Mutating a nanobody against a Nocardioides acylphosphatase

The target was acylphosphatase from unclassified Nocardioides, possibly a single domain of it: MSRAVEVKVSGEVQGVSFRWYAAQEAVRLELVGWIRNEPDGSVLGHFEGPTDAVEQMLAWCRDGSPSAHVSALAVRDVPLTDASDFRVDH

The starting nanobody, numbered sequentially like the target, was: QVQLQESGGGSVQPGGSLTLSCAASGYTSGIIVMGWFRQAPGKENEGVAAISIRRGITTYADSVKGRFTISRDNAKDTVYLRMNSLKPEDTAIYYCASINPDSSTVYLWQYWGQGTQVTVSS

The two are predicted to dock like this:
């Protein structure tokens, strides 16, 4: 069973390699999608794959990269996109 | 014991191409992800590309997107990094690494090869 989510990660989450660490975790969980920095200082991600893997990815995002300080996660379900990789955008 | 053996490094002119290989052996529980990292003189180690072994999900560093392609041959326990349109900035020692079931949050990439040199110069 597949699920796709968009996740807005707020806090001290830019400039701490958040996107690369997230991409490594996403690939480990075999998720597809993308992740990018937002002009307001947050990180926005799309994670798509098996429901259990998506839930593990959300749990990862609550802690973030080693230097990150995550203050909030906003999660919404979105349509599947049939992506084939996990992109790190800017 | 897990062993990763890189090959395929060398010297090329700007705009040239190389393909690196990394053969994995000695593992008992399988490998989850294989990837490539590089370290240029005077710079920190940086990630280049990674691929999940089971489904082939890939990710790339922004600096190499569109020029490098990671792929796998599961029958040979080997991953490849095809590097096109090489630039002097790509000069580095390239390392293969793996994420295995025994990897931890702190040392996600637990096993590393010895590295292969890629030099791009006129």

All structures and binding effects described here were computed from modelled interfaces, and none was measured.

The first design carried S52→D and R55→S in CDR2 and was a far poorer predicted binder. In the starting nanobody, both residues had hydrogen-bonded to target E30 and rested against it. The mutant could not be placed reliably on the target, so its contacts were unknown. Adding a negative charge and removing a positive one beside a glutamate plausibly caused repulsion.

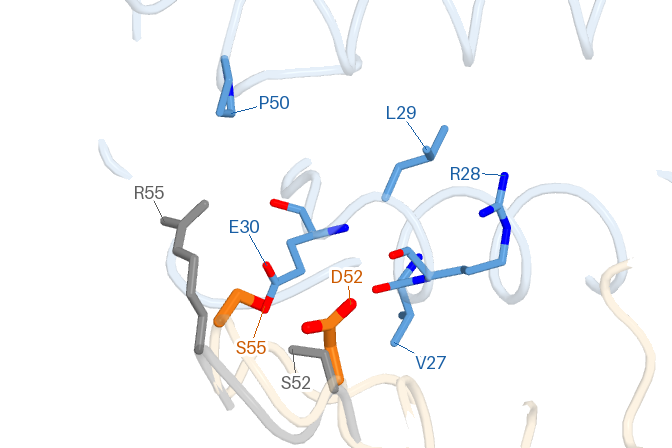
R55→S and S52→D, overlaid on the parent pose near target V27, R28 and E30, with old side chains gray, new ones orange and target residues blue. In every panel, a dashed line is a polar contact in that particular model; some don't hold up in repeat predictions, and the text doesn't count them.

With S52→Y, I57→V, I99→V and L108→R, the modelled interaction became much weaker, and no dependable pose emerged. Binder I57 had lain against target E30, V32 and D85, I99 against R28, and L108 at the edge of Q24 and R28. Valine shortens an isoleucine by one carbon, so packing may have loosened, while the new arginine may have repelled target R28.

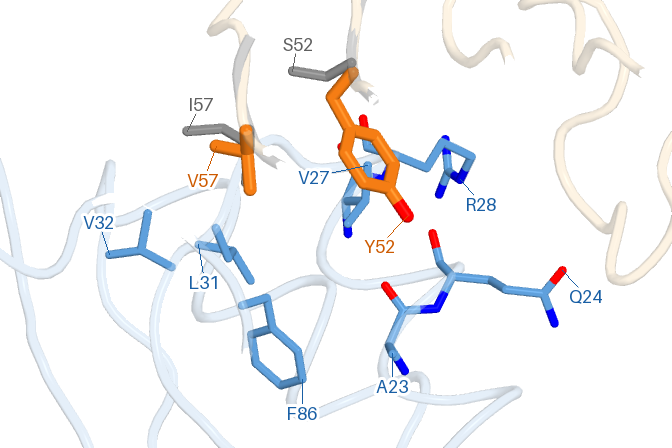
I57→V and S52→Y, overlaid on the parent pose near target V27, R28, V32 and F86.

The pair S52→R and R54→S was far inferior by the computed score. It gave up the serine's hydrogen bond and the arginine's salt bridge to target E30, and the resulting arrangement was uncertain. The net charge of CDR2 was unchanged, which suggested that charge alone was insufficient and that side-chain size and placement mattered.

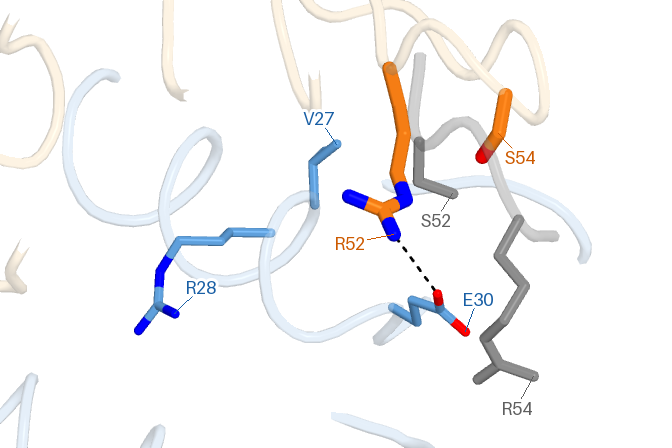
S52→R and R54→S beside target V27, R28 and E30.

Combining I32→V, S52→Q, R55→K and T59→Y was computed to be strongly unfavorable and left the binding mode unresolved. Binder I32, in CDR1, had leaned on target R28. Binder T59 had fitted against target W20, A23 and V27 while hydrogen-bonding to the backbone of F86. A tyrosine ring may have been too large there, although the other mutations could also have been responsible.

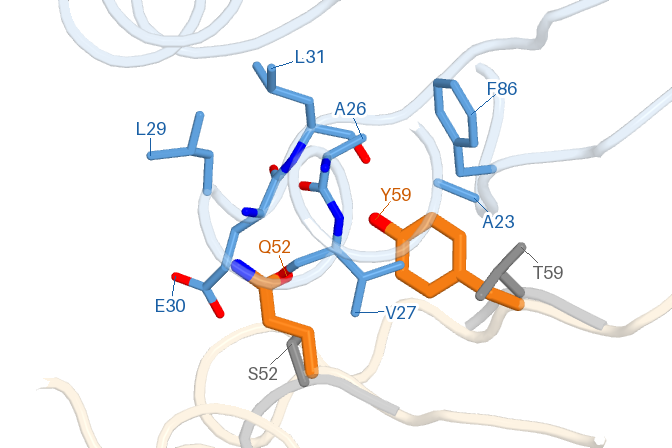
T59→Y and S52→Q, overlaid on the parent pose near target A23, V27, E30 and F86.

A design with I32→V, V33→I, I51→M and T59→G was a much poorer predicted binder. Binder V33 had sat against target V27 and R28, whereas I51 had only grazed V27. No trustworthy complex was obtained, but glycine could supply neither the packing nor the hydroxyl of threonine, and it may have made CDR2 more flexible.

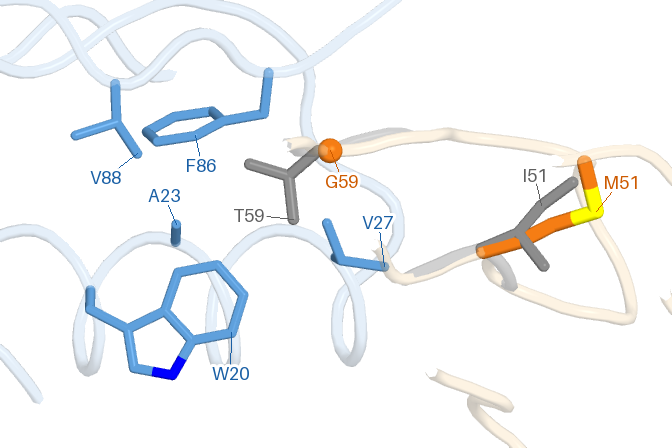
T59→G and I51→M, overlaid on the parent pose near target W20, A23, V27 and F86.

The mutations V33→D, I57→R, T58→F and I99→Q greatly weakened the modelled interaction, leaving no clear pose. At positions 33, 57 and 99, charged or polar groups replaced hydrocarbon side chains that had covered the target surface, which probably made burial more costly. Binder T58 had bonded to target F86 backbone to backbone, a link that phenylalanine could in principle have kept.

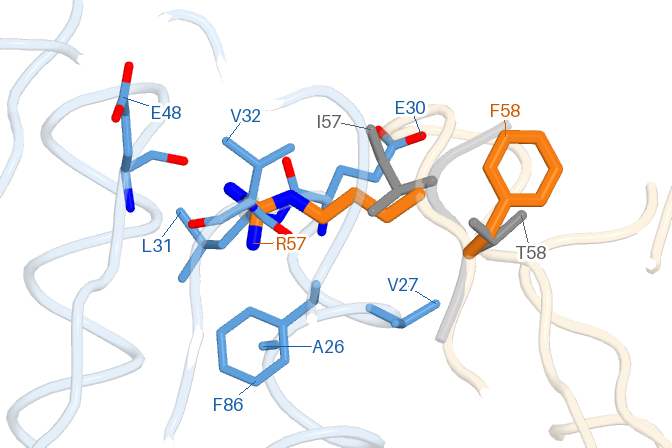
I57→R and T58→F, overlaid on the parent pose near target V27, E30, V32 and F86.

T59→N with I99→V scored as far inferior, and the nanobody's position was again doubtful. Asparagine can form hydrogen bonds, but it lacks the methyl group that suits threonine to nonpolar neighbors such as target A23 and V27. Valine may also have fallen short of target R28. The two effects could not be separated, and the starting nanobody remained the parent sequence.

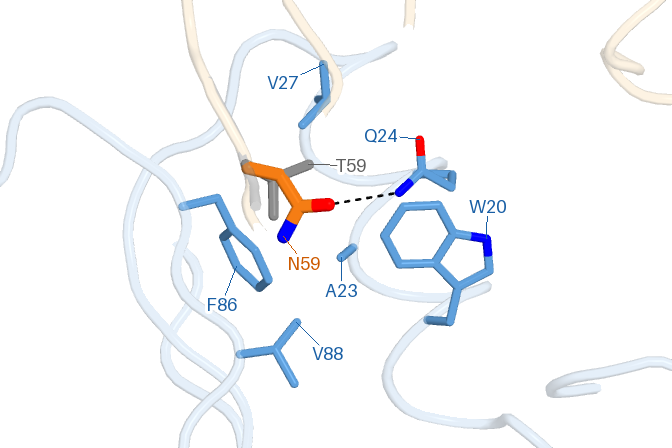
T59→N among target W20, A23, V27 and F86.

Y107→N and W109→Y, both in CDR3, gave a better predicted binder. Binder position 107 made no lasting contact before or after, and Y109 kept the tryptophan's hydrogen bond and packing with target Q24. Elsewhere, binder L108 settled against Q24, T59 exchanged its packing on target W20 for F86, and I32 lost its contact with R28. The smaller ring may have allowed a subtly different seating. Both mutations entered the parent sequence.

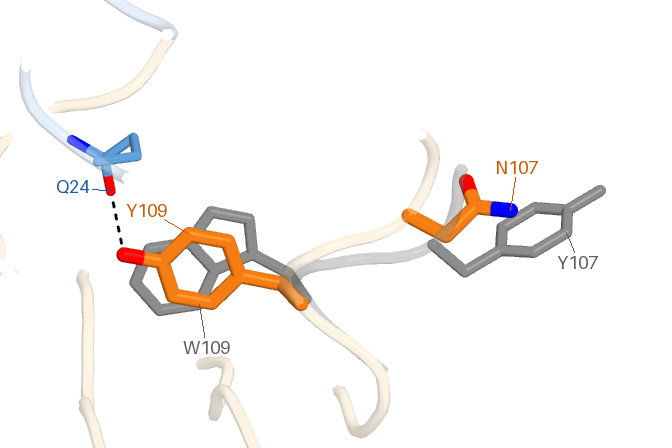
W109→Y and Y107→N, with target Q24.

Adding I51→L, R54→Y, R55→M and T59→V made the modelled interaction much weaker, with no credible pose. Both binder arginines that had engaged target E30 became neutral. Valine matches threonine in shape but has no hydroxyl, so the hydrogen bond from position 59 to the backbone of target F86 was probably forfeited as well.

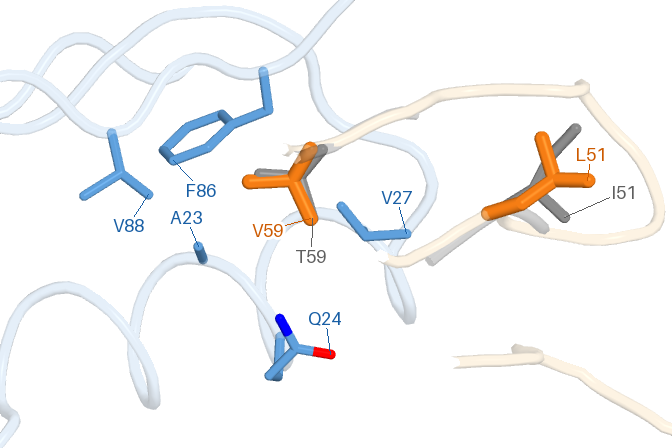
T59→V and I51→L near target A23, V27 and F86.

The set S52→Y, R55→H, T59→V and L108→A was computed to be highly unfavorable. The new contacts could not be established, but two of the binder's hydrogen-bond partners for target E30 had become rigid rings, and the hydroxyl at position 59 was gone. Alanine was probably also too short to preserve the leucine's contact with target Q24.

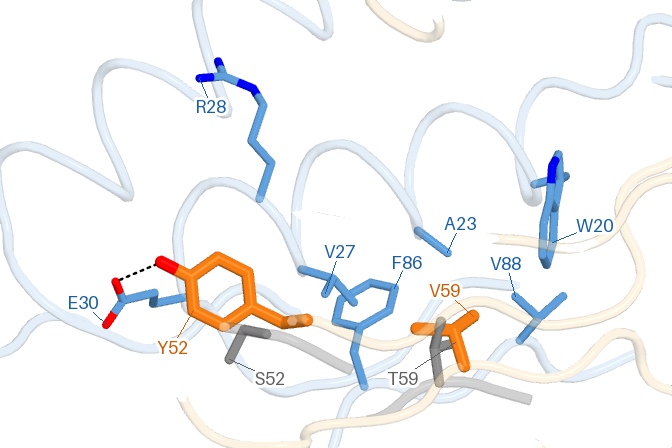
T59→V and S52→Y near target A23, V27, E30 and F86.

A50→V with S52→W produced a far poorer predicted binder whose orientation was uncertain. Binder A50 had only brushed target Q24, while S52 had been close against E30. Both mutations added bulk, so crowding between CDR2 and the target was a reasonable explanation.

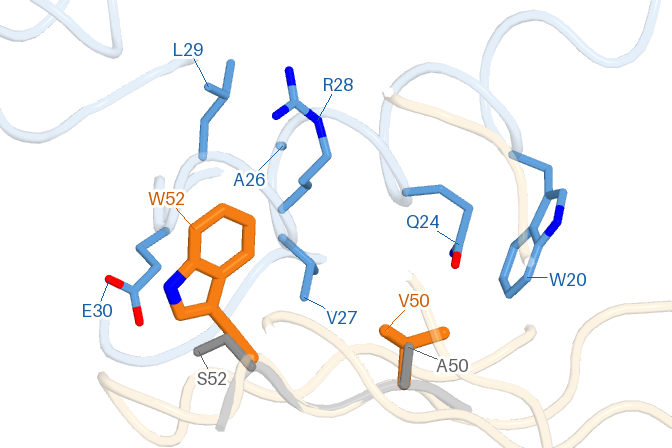
S52→W and A50→V, overlaid on the parent pose near target Q24, V27, R28 and E30.

S52→A and Y109→S were much inferior by the computed score and yielded no reliable complex. These mutations reduced bulk, removing the binder hydroxyl that had bonded to target E30 and the ring that had lain against target Q24. Either loss could have mattered, and the parent sequence stayed as it was.

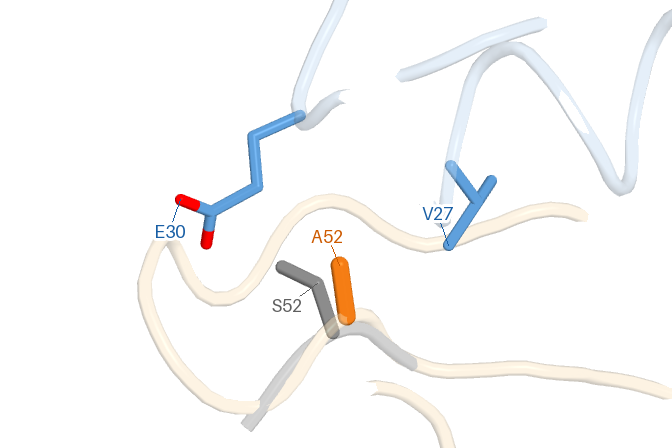
S52→A, overlaid on the parent pose beside target V27 and E30.

With S52→N and R54→S, the modelled interaction grew stronger. Binder N52 left target E30 to rest against V27 and hydrogen-bond to its backbone. Binder S54 held E30 through a hydrogen bond, while R55 gained a salt bridge to it and lost a backbone hydrogen bond. Binder I32 also returned to target R28.

The earlier pairing of S54 with R52 had fared badly, which pointed to asparagine as the useful change, although the CDR3 background differed. Its short amide apparently had the right reach for the target backbone. Both mutations were carried forward.

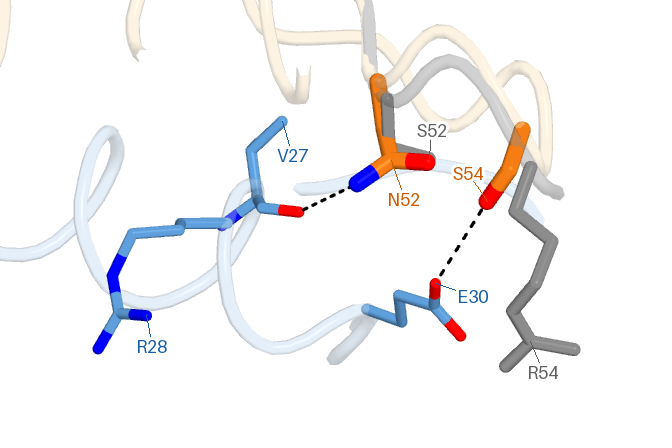
S52→N and R54→S beside target V27, R28 and E30.

The combination S54→R, S103→A, T105→K and V106→G was computed to be favorable. The restored binder R54 again formed a salt bridge with target E30. In CDR3, T105 had merely skimmed target W60, but the longer, positive K105 formed a salt bridge with target D63. Binder position 103 remained without steady contacts, and G106 gave up the valine's marginal ones with target Y21 and P66. The charge pairs were the likeliest source of the gain, though neither was tested alone. All four mutations joined the parent sequence.

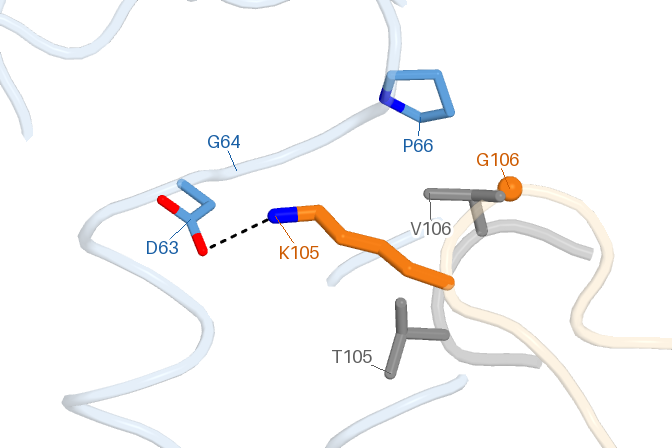
T105→K and V106→G near target D63, G64 and P66.

V33→L, R55→I, K105→Y and G106→T gave a much poorer predicted binder. Binder I55 still touched target E30 but could not form a salt bridge, and Y105 offered target D63 a hydrogen bond in place of a charge pair. Binder L33 lay against target Q24 and V27 instead of V27 and R28, while T106 made no steady contact. Binder I99 lost its packing on target R28, as did L108 on Q24.

New contacts did appear, from binder N52 to the backbone of target R28, from I57 to V27 and from N107 to Y21. They apparently could not offset the lost charge pairing and packing, and the design was set aside.

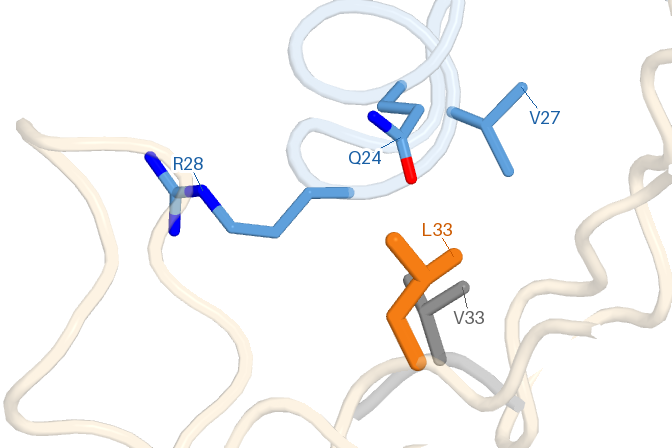
V33→L beside target Q24, V27 and R28.

A design with M34→V in CDR1 and N100→L, S104→R and Q110→S in CDR3 was superior by the computed score. None of these binder positions held a steady contact with the target before or after, so the contacts did not explain the gain. An effect on loop shape was possible. This design became the parent sequence.

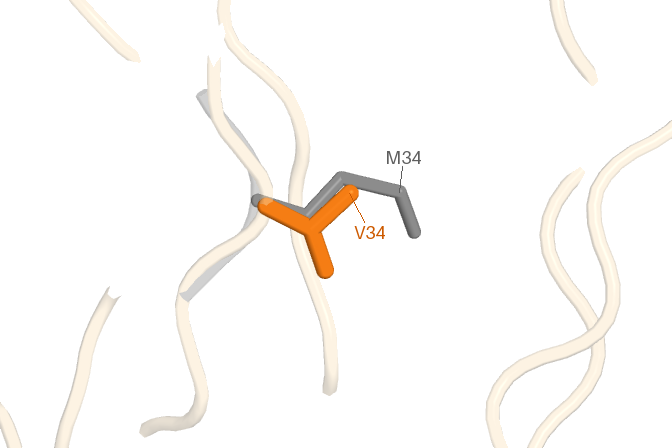
M34→V, with no target residue close enough to be drawn.

Introducing A50→P, N52→Q, R55→Y and L108→Y made the modelled interaction far weaker and the pose unreliable. Glutamine is one carbon longer than asparagine and may have overshot the backbone of target V27. Proline could have distorted the start of CDR2, and the tyrosines put broad rings where binder R55 and L108 had met target E30 and Q24.

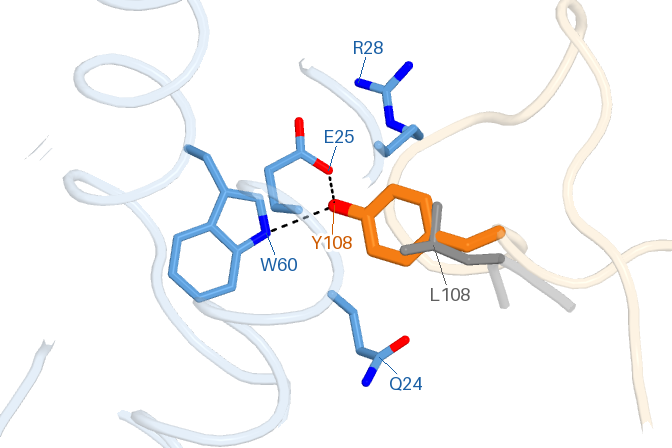
L108→Y near target Q24, E25, R28 and W60.

The mutations N52→M, R54→W, T59→V and L108→K were computed to be strongly unfavorable, and no convincing complex resulted. The first three removed the binder groups suited to bonding with the backbone of target V27, the charge of E30 and the backbone of F86. Nonpolar replacements may have left those partners unsatisfied, while lysine introduced a charge where leucine had packed against target Q24.

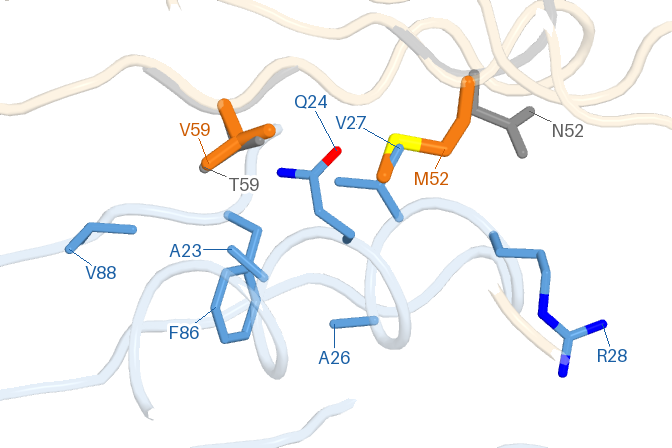
T59→V and N52→M, overlaid on the parent pose near target A23, V27, R28 and F86.

The best design overall retained M34→V, S52→N, N100→L, S103→A, S104→R, T105→K, V106→G, Y107→N, W109→Y and Q110→S. It was a far better predicted binder than the starting nanobody, and its interface was modelled with confidence. Its sequence was: QVQLQESGGGSVQPGGSLTLSCAASGYTSGIIVVGWFRQAPGKENEGVAAINIRRGITTYADSVKGRFTISRDNAKDTVYLRMNSLKPEDTAIYYCASILPDARKGNLYSYWGQGTQVTVSS

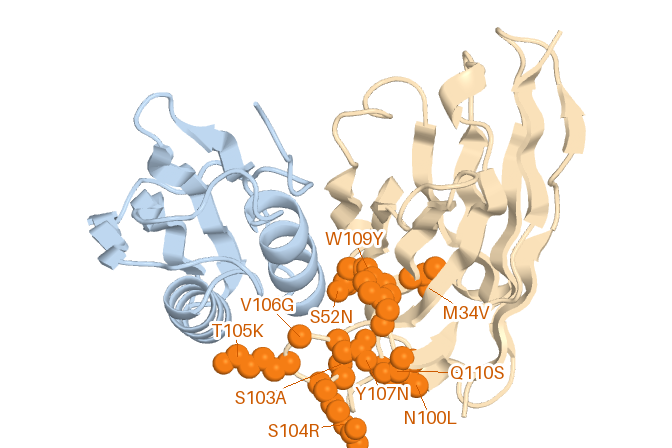
The whole final complex, with the target pale blue, the binder pale orange and the side chains that differ from the start as orange spheres.

For this target, the predictions favored a binder that covered the helix bearing A23, Q24, V27 and R28 with closely fitting side chains. Binder I32, V33, I99 and L108 supplied nonpolar packing, and Y109 offered both a ring and a hydrogen bond to target Q24. Compact polar residues suited the exposed backbone, with binder N52 bonding to target V27 and T59 to F86, beside the main-chain link from T58. Binder I57 covered target E30, V32 and D85.

The predictions also favored long, positive side chains opposite the target's acidic groups: binder R54 at E30, with R55 packed alongside, K105 at D63, and framework K65 at D89. Binder K65 also bonded to the backbone of target V88, and framework D62 to H90, although neither binder position was varied.

The modelled outcomes argued against large or acidic residues at binder position 52, against replacing T59 or R55, and against putting charges into the nonpolar patch. Because the mutations always came in groups, these preferences were inferences from recurring patterns.